Q: The target is an SRPBCC family protein from Diaphorobacter, with this sequence: MSFSPPSSIQATMLIRKPAADVFEAFVDPAITTRFWFDRSSGRLAPQGTATWYWDHYGVSADVKVVVFEPSRRLVIEWPTRTEWDFKARDNDGTLVTITASGFTGSPDEQVRQALDNTEGFNLVLAACKAWLEFGVQLHVVADKAPDARPATGP

The starting minibinder is: SEPEIEMTLRPVEDENGNPEEELEITVNGHRVRLRFAPDTSDEEVEAILRKARKFMPLSRYFRLDR

Computed backbone of the complex, before any changes:
Amino acid sequence: MSFSPPSSIQATMLIRKPAADVFEAFVDPAITTRFWFDRSSGRLAPQGTATWYWDHYGVSADVKVVVFEPSRRLVIEWPTRTEWDFKARDNDGTLVTITASGFTGSPDEQVRQALDNTEGFNLVLAACKAWLEFGVQLHVVADKAPDARPATGP
Amino acid sequence: SEPEIEMTLRPVEDENGNPEEELEITVNGHRVRLRFAPDTSDEEVEAILRKARKFMPLSRYFRLDR
Repeated sequence: MSFSPPSSIQATMLIRKPAADVFEAFVDPAITTRFWFDRSSGRLAPQGTATWYWDHYGVSADVKVVVFEPSRRLVIEWPTRTEWDFKARDNDGTLVTITASGFTGSPDEQVRQALDNTEGFNLVLAACKAWLEFGVQLHVVADKAPDARPATGP
Repeated sequence: SEPEIEMTLRPVEDENGNPEEELEITVNGHRVRLRFAPDTSDEEVEAILRKARKFMPLSRYFRLDR
């Protein structure tokens, strides 16, 4: 019996803040760097580009905005497609769904990508929730792999 | 069709002037970069990439093949 890798994955979280605030958290690096990447070249804008830096890992990536619908939907390519959907649930919350796709390579590699993206985006959503609702930084990016890079210097 | 991929490896310096190497992969015009100390083994670089992959999803195109 063979297992077909999924073509996409989703991570979903209710964040108890208005949709405009939750959308802004993923667009404005002054907020996003509290729970996800470490630095950005700038704010996301319609049809714009930015560079995101995970300094803990020494990695950076260019991000291209392909859909920018405030408080409702954000889609980026880096180069795979990642899509946020923001659904207001009531005055107290937003149901956020992140959908990632574009897994490539062998079936095993695609399954690994799907597993890693599912783990990572759920951690990012939980960290976003902690920051927006409670003002707490979880440091999930660094603390998931505290020894990601060998120490240098004395 | 296959994506257009370009790879370069070049020496760089960190913010303190210490030597590093930079691997840059461009996939259809989208750049992904990794910096590491020059004495970092291929196995260590790949371990970094596996760990980072949870938070930046471009793992296929970020393989070290040397």

A: All structures and binding changes described here are a computational model's predictions, not experimental observations.

Q: What happens with Glu20Gln, Arg33Gln and Phe55Asn in the binder?

A: The calculation strongly disfavors this design, so the starting sequence remains the current lead. In a binder loop, Phe55 nestles among target residues including Trp36, Trp54, Leu123, Val124, Val140 and Val141. Asparagine hydrogen-bonds to target Tyr57 but abandons most of that greasy pocket. On the binder's strands, Glu20 and Arg33 give up salt bridges to target Arg149 and Asp62, respectively. The emptied pocket is a likely cause, though no swap is isolated.

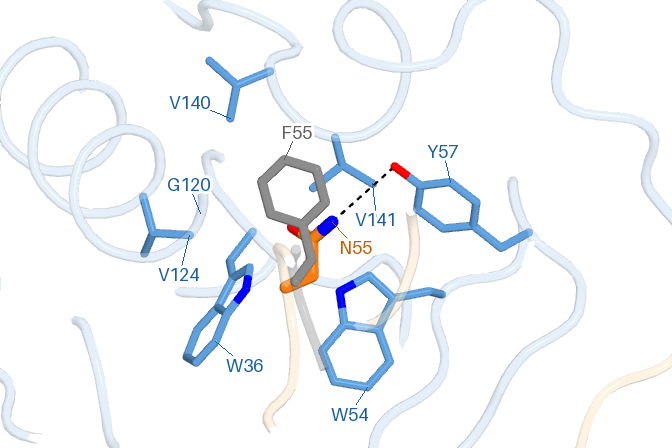
Phe55Asn, with the old side chain gray, the new one orange and target residues, including Trp36, Trp54 and Tyr57, blue. Each close-up shows one of several predicted models, with close polar atoms joined by dashes; only those that persist from model to model count as bonds in the text.

Q: How about Ile48Arg, Pro57Gly and Leu58Phe?

A: This design is favored and becomes the current lead. On the binder's helix, Arg48 keeps isoleucine's contact with target Tyr57 and adds a hydrogen bond to the backbone of target Ala148, despite approaching the positive Arg149. In the binder's loop, Pro57 rests against target Trp78, whereas glycine hydrogen-bonds through its backbone to target Thr80. Glycine's flexibility and backbone NH, which proline lacks, may allow this. Binder Phe58 covers target Pro79, as leucine does. The credit belongs to the swaps as a group.

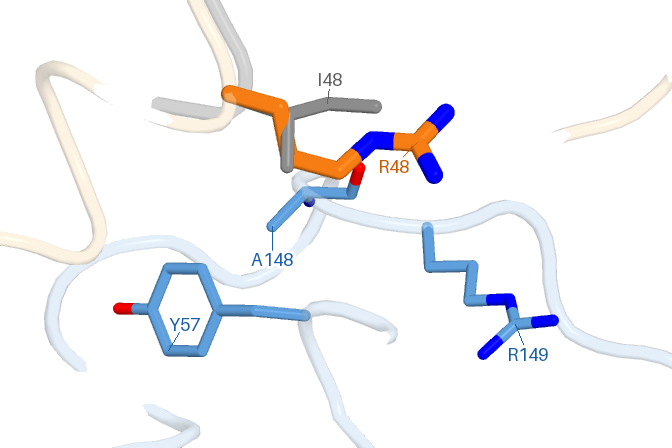
Ile48Arg beside target Tyr57, Ala148 and Arg149.

Q: What do Arg48Phe and Phe55His do?

A: They are heavily disfavored, and the current lead stays. The model cannot place this binder reliably, so its new contacts are unknown. Phenylalanine cannot supply arginine's side-chain hydrogen bond to target Ala148, and histidine is more polar than the ring it replaces beside target Leu123 and Val141. Either change could contribute.

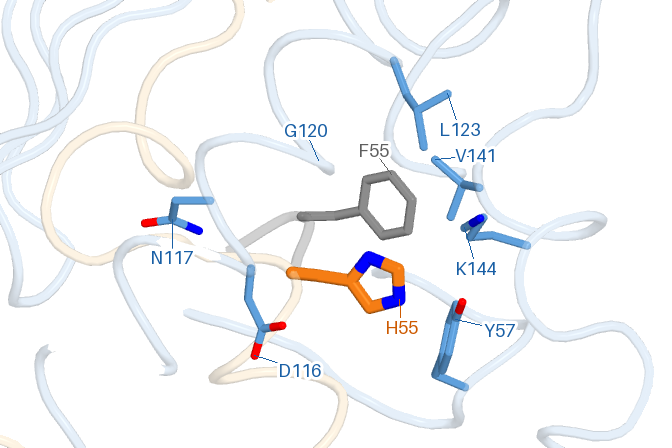
Phe55His laid onto the earlier design's pose, near target Gly120, Leu123, Val141 and Lys144.

Q: And Phe58Met alone?

A: The calculation is about neutral, so Phe58 stays. Its ring lies against target Pro79, while methionine only grazes Trp78, Pro79 and Thr80. A long, flexible hydrophobic side chain seems an adequate substitute here, even with lighter contact.

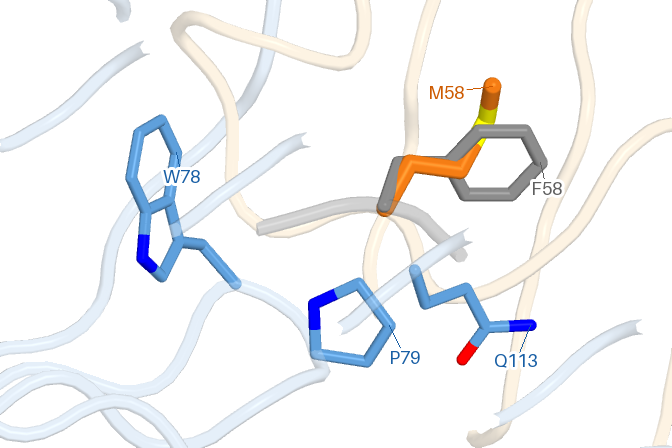
Phe58Met with target Trp78, Pro79 and Gln113.

Q: What does Tyr61Asp do, further along that loop?

A: It is favored by the calculation and joins the current lead. Tyrosine hardly reaches target Glu109, whereas aspartate forms a salt bridge with target Arg112. The neighboring binder Arg60 also gains one with Glu109. These pairings apparently outweigh placing Asp61 near the negative Glu109 and losing the hydrogen bond from binder Ser59's backbone to target Gln113.

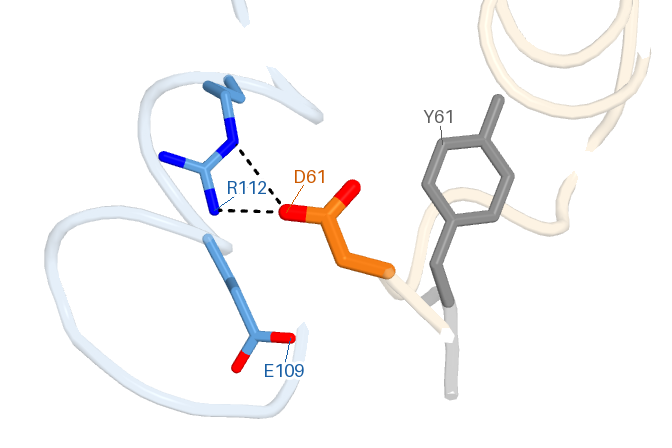
Tyr61Asp with target Glu109 and Arg112.

Q: What about Glu20Tyr with Arg35Trp, on the binder's strands?

A: The pair is strongly disfavored and is dropped. Tyr20 trades glutamate's salt bridge with target Arg149 for contact with the target's tail, Thr152 to Pro154. Trp35 keeps the backbone hydrogen bond to target Gly58 and spreads over Tyr53, Val59, Ser60 and the tail. However, the binder shifts, separating its His30, Leu34 and Arg48 from target Trp78, Gly58 and the Tyr57 packing surface, respectively. The bulky rings may win new contacts at the expense of the overall fit.

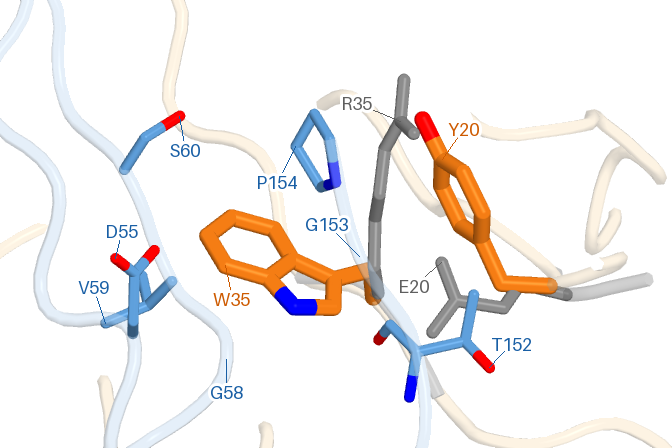
Arg35Trp and Glu20Tyr with target Gly58 to Ser60 and Thr152 to Pro154.

Q: How do Glu20Gln, Glu44Asp and Ala52Lys fare?

A: The calculation disfavors them by a wide margin, leaving the current lead unchanged. Binder Gln20 loses the salt bridge to target Arg149, and helix position 44 has no lasting contact either way. Lys52 still touches target Tyr57, but puts a long, charged side chain where a small nonpolar one sits in the lead. Binder His30, Leu34 and Arg48 again lose packing. Both the lysine and the missing bridge are plausible causes.

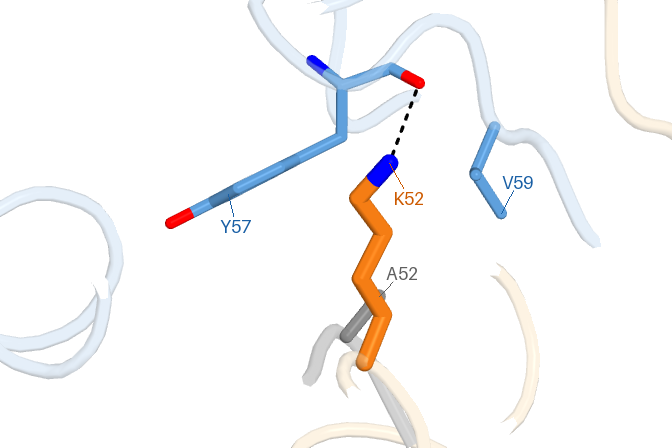
Ala52Lys beside target Tyr57 and Val59.

Q: What comes of Glu2Ser and Phe58Val?

A: This design is disfavored, so neither swap is kept. Near the binder's N-terminus, serine loses only a faint touch on target Gly105. Val58 merely skims the target's Pro79 patch, and binder Lys54 loses its backbone hydrogen bond to target Asn117. Since methionine is tolerated with similarly light contact, valine's short, branched shape may suit the loop poorly, though Glu2Ser could also matter.

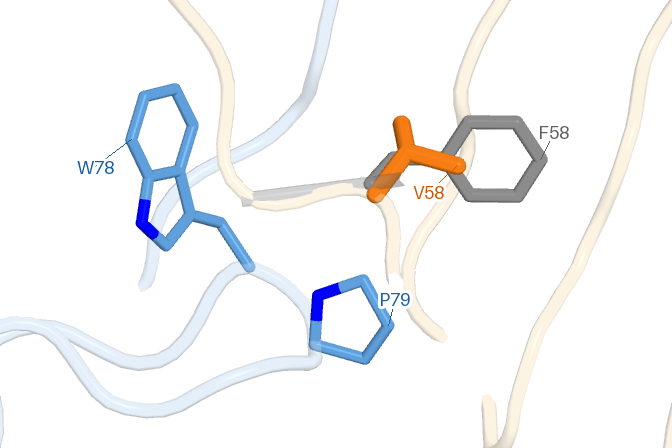
Phe58Val with target Trp78 and Pro79.

Q: And Leu34Phe, Ala52Leu and Arg60Phe together?

A: They are disfavored by the calculation, and the current lead holds. On the binder's strand, Phe34 retains contact with target Val59 but not Gly58. Leu52 extends the helix's reach from target Tyr57 to Trp54 and Val59. Phe60 forfeits arginine's hydrogen bond to target Thr104 and salt bridge to Glu109. The added hydrophobic contact does not appear to compensate, but the responsible swap is unclear.

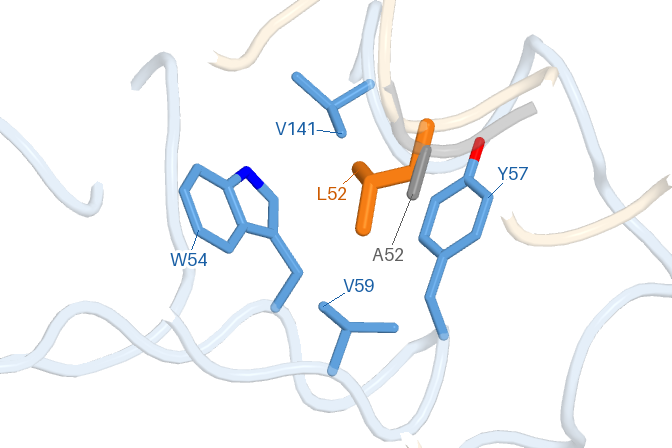
Ala52Leu among target Trp54, Tyr57, Val59 and Val141.

Q: What is the effect of Val27Ala with Lys54Arg?

A: The prediction hardly moves, and neither is adopted. Alanine on the binder's strand largely withdraws from target Pro79. In the binder's loop, Arg54 keeps the salt bridge to target Glu119, loses that to Asp116 and reaches Lys144. Either these changes matter little or they offset each other.

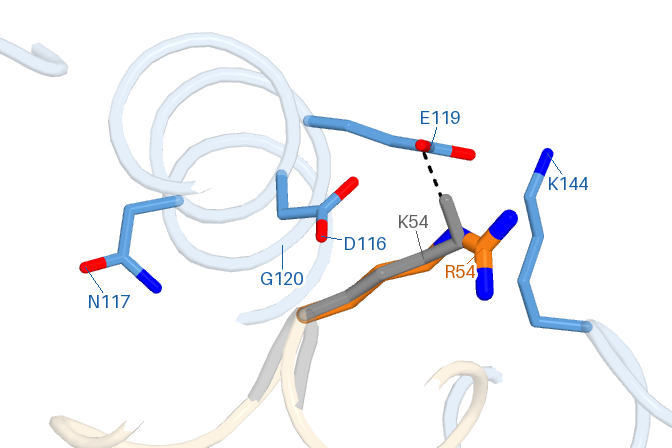
Lys54Arg with target Asp116, Asn117, Glu119 and Lys144.

Q: What if Arg33Leu accompanies Ala52Leu?

A: The design comes out about level with the current lead, which stays. Binder Leu33 loses the salt bridge to target Asp62 but preserves the backbone hydrogen bond to Ser60. Binder Leu52 again adds contact with target Trp54 and Val59. Leucine thus seems tolerable at 52, which points toward the phenylalanines at 34 and 60 in the earlier design.

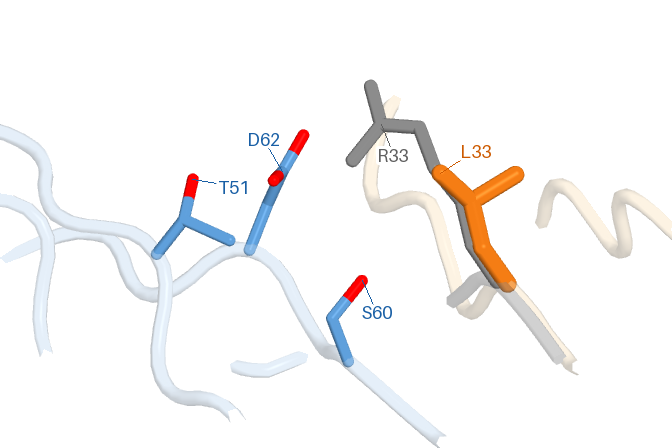
Arg33Leu opposite target Thr51, Ser60 and Asp62.

Q: And Arg33Thr by itself?

A: It is neither favored nor disfavored, and Arg33 remains. The salt bridge to target Asp62 disappears while the backbone pairing with Ser60 survives. This isolated swap suggests the bridge is dispensable: strands pair through their backbones, which can leave latitude in the side chain.

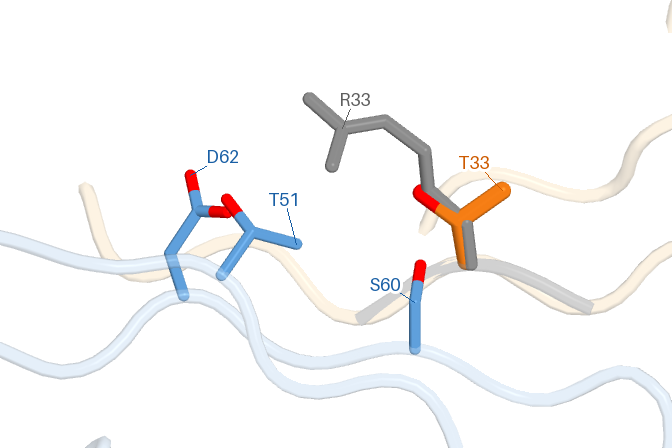
Arg33Thr opposite target Thr51, Ser60 and Asp62.

Q: How does Glu2Asp with Lys54Arg compare?

A: The calculation finds little difference, so the current lead is retained. Binder Asp2 loses a marginal contact with target Gly105. Arg54 again bridges to target Glu119 but not Asp116, and it lies near the positive Lys144. Arginine shows no advantage over lysine in either design containing it.

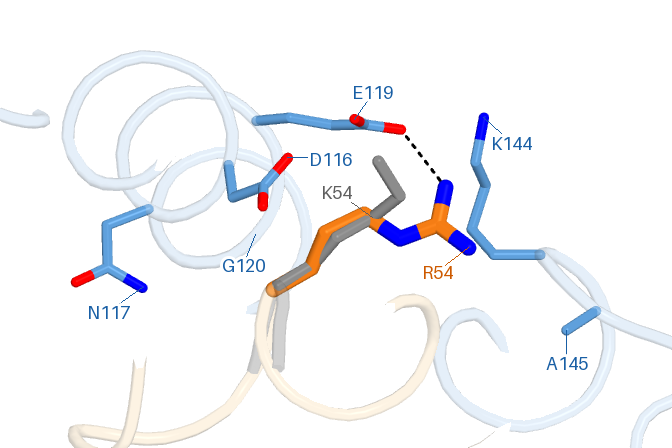
Lys54Arg near target Asp116, Glu119, Lys144 and Ala145.

Q: What about His30Asn and Arg60Phe?

A: The result is roughly a tie, and neither carries forward. On the binder's strand, His30 lies against target Glu77, Trp78 and Pro79; asparagine keeps Pro79 and hydrogen-bonds to Lys64. Phe60 again sheds arginine's polar contacts, but binder Ser59 and Asp61 gain hydrogen bonds to target Thr104 and Gln113, respectively. These may compensate, so Arg60 appears replaceable in this setting.

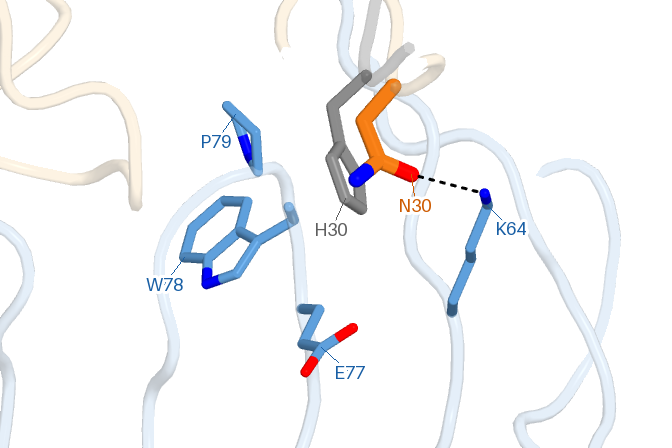
His30Asn with target Lys64, Glu77, Trp78 and Pro79.

Q: What happens with Asp61Asn?

A: The calculation shows no real preference, so Asp61 stays. Asparagine gives up the salt bridge to target Arg112, but it also removes the like-charge pairing with target Glu109, which it now touches and hydrogen-bonds through its backbone. The trade seems even, so improving on tyrosine here need not depend on a negative charge.

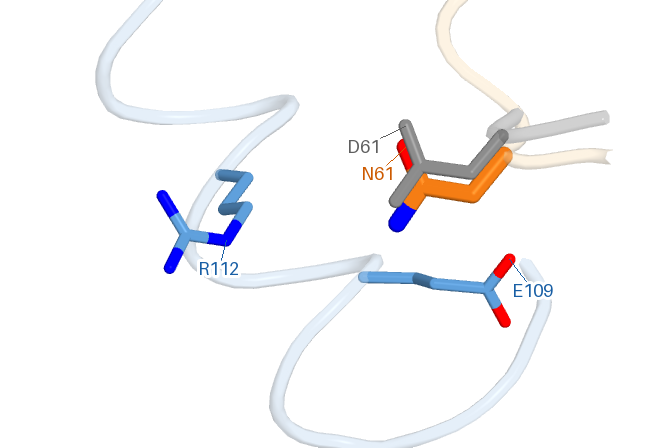
Asp61Asn with target Glu109 and Arg112.

Q: What do Asp42Asn and Arg53Tyr do on the binder's helix?

A: The calculation favors them, making this the current lead. Position 42 has no persistent target contact before or after. Tyr53 only brushes target Asp116 and Asn117, losing arginine's backbone hydrogen bond to the latter. Binder Glu2 and Lys54 settle against target Gly105 and Gly120, respectively, but Lys54 loses its salt bridges to Asp116 and Glu119. The contacts do not explain the gain, and neither swap can claim it alone.

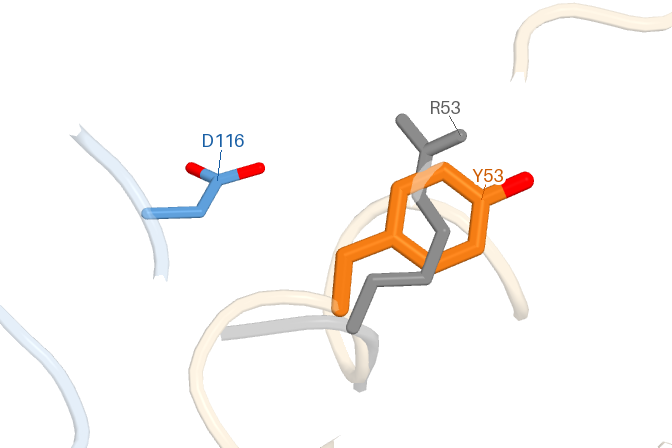
Arg53Tyr beside target Asp116.

Q: And Val27Ile with Met56Gln?

A: That design is sharply disfavored and is set aside. Binder Ile27 meets target Pro79 just as valine does. In the binder's loop, Met56 lies among target Trp54, Val59 and Trp78; glutamine keeps the tryptophans and the backbone hydrogen bond to Asn117 but loses Val59. Burying a polar amide in this hydrophobic site is the likelier cost, although the isoleucine cannot be excluded.

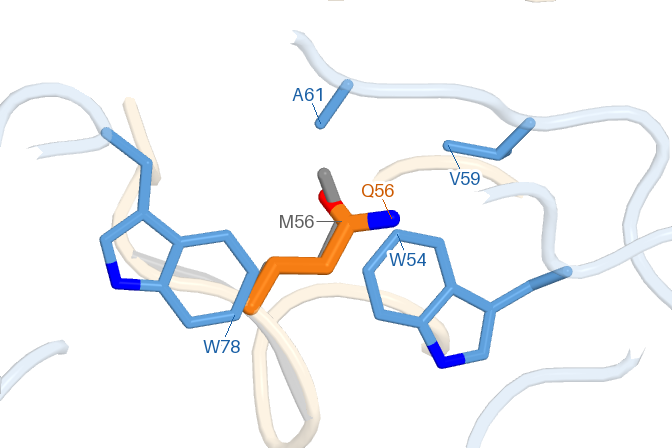
Met56Gln among target Trp54, Val59, Ala61 and Trp78.

Q: Which design is best overall?

A: The one carrying Asp42Asn, Ile48Arg, Arg53Tyr, Pro57Gly, Leu58Phe and Tyr61Asp. The calculation strongly favors it over the start and is confident in its modelled interface.

Its sequence is: SEPEIEMTLRPVEDENGNPEEELEITVNGHRVRLRFAPDTSNEEVEARLRKAYKFMGFSRDFRLDR

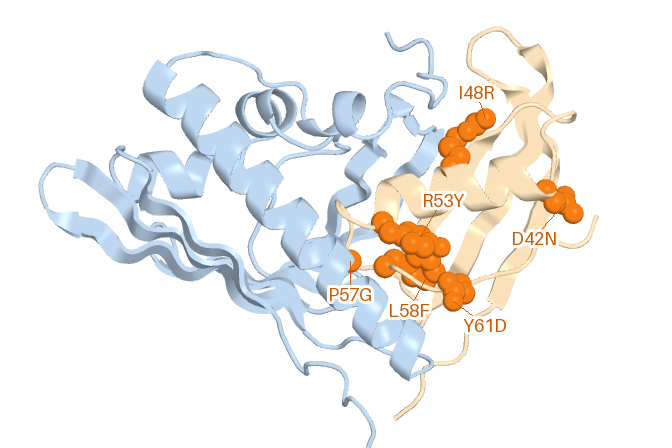
The final complex, with the target pale blue, the binder pale orange and side chains that differ from the start as orange spheres.

Q: What does this target want from a binder?

A: The predictions favor hydrophobic anchors in the binder's loop: Phe55 in the pocket around target Trp36, Leu123 and Val141, and Met56 against target Trp54, Val59 and Trp78. Gly57, bonded to target Thr80, is favored together with Arg48 and Phe58, and methionine also serves at 58. Binder position 61 does best with aspartate or asparagine near target Glu109 and Arg112. Asn42 and Tyr53 are favored as a pair, for unclear reasons.

Binder residues 31, 33 and 35 pair through their backbones with target Asp62, Ser60 and Gly58, and the side chain at 33 can vary. Alanine or leucine suits binder position 52, against target Tyr57.

The predictions argue against polar replacements at binder positions 55 and 56, lysine at 52, valine at 58 and bulky aromatics at 20, 34 and 35. Every design replacing Glu20 is also strongly disfavored, although its salt bridge is absent from the final interface. These cautions all come from combined swaps, so each remains an inference.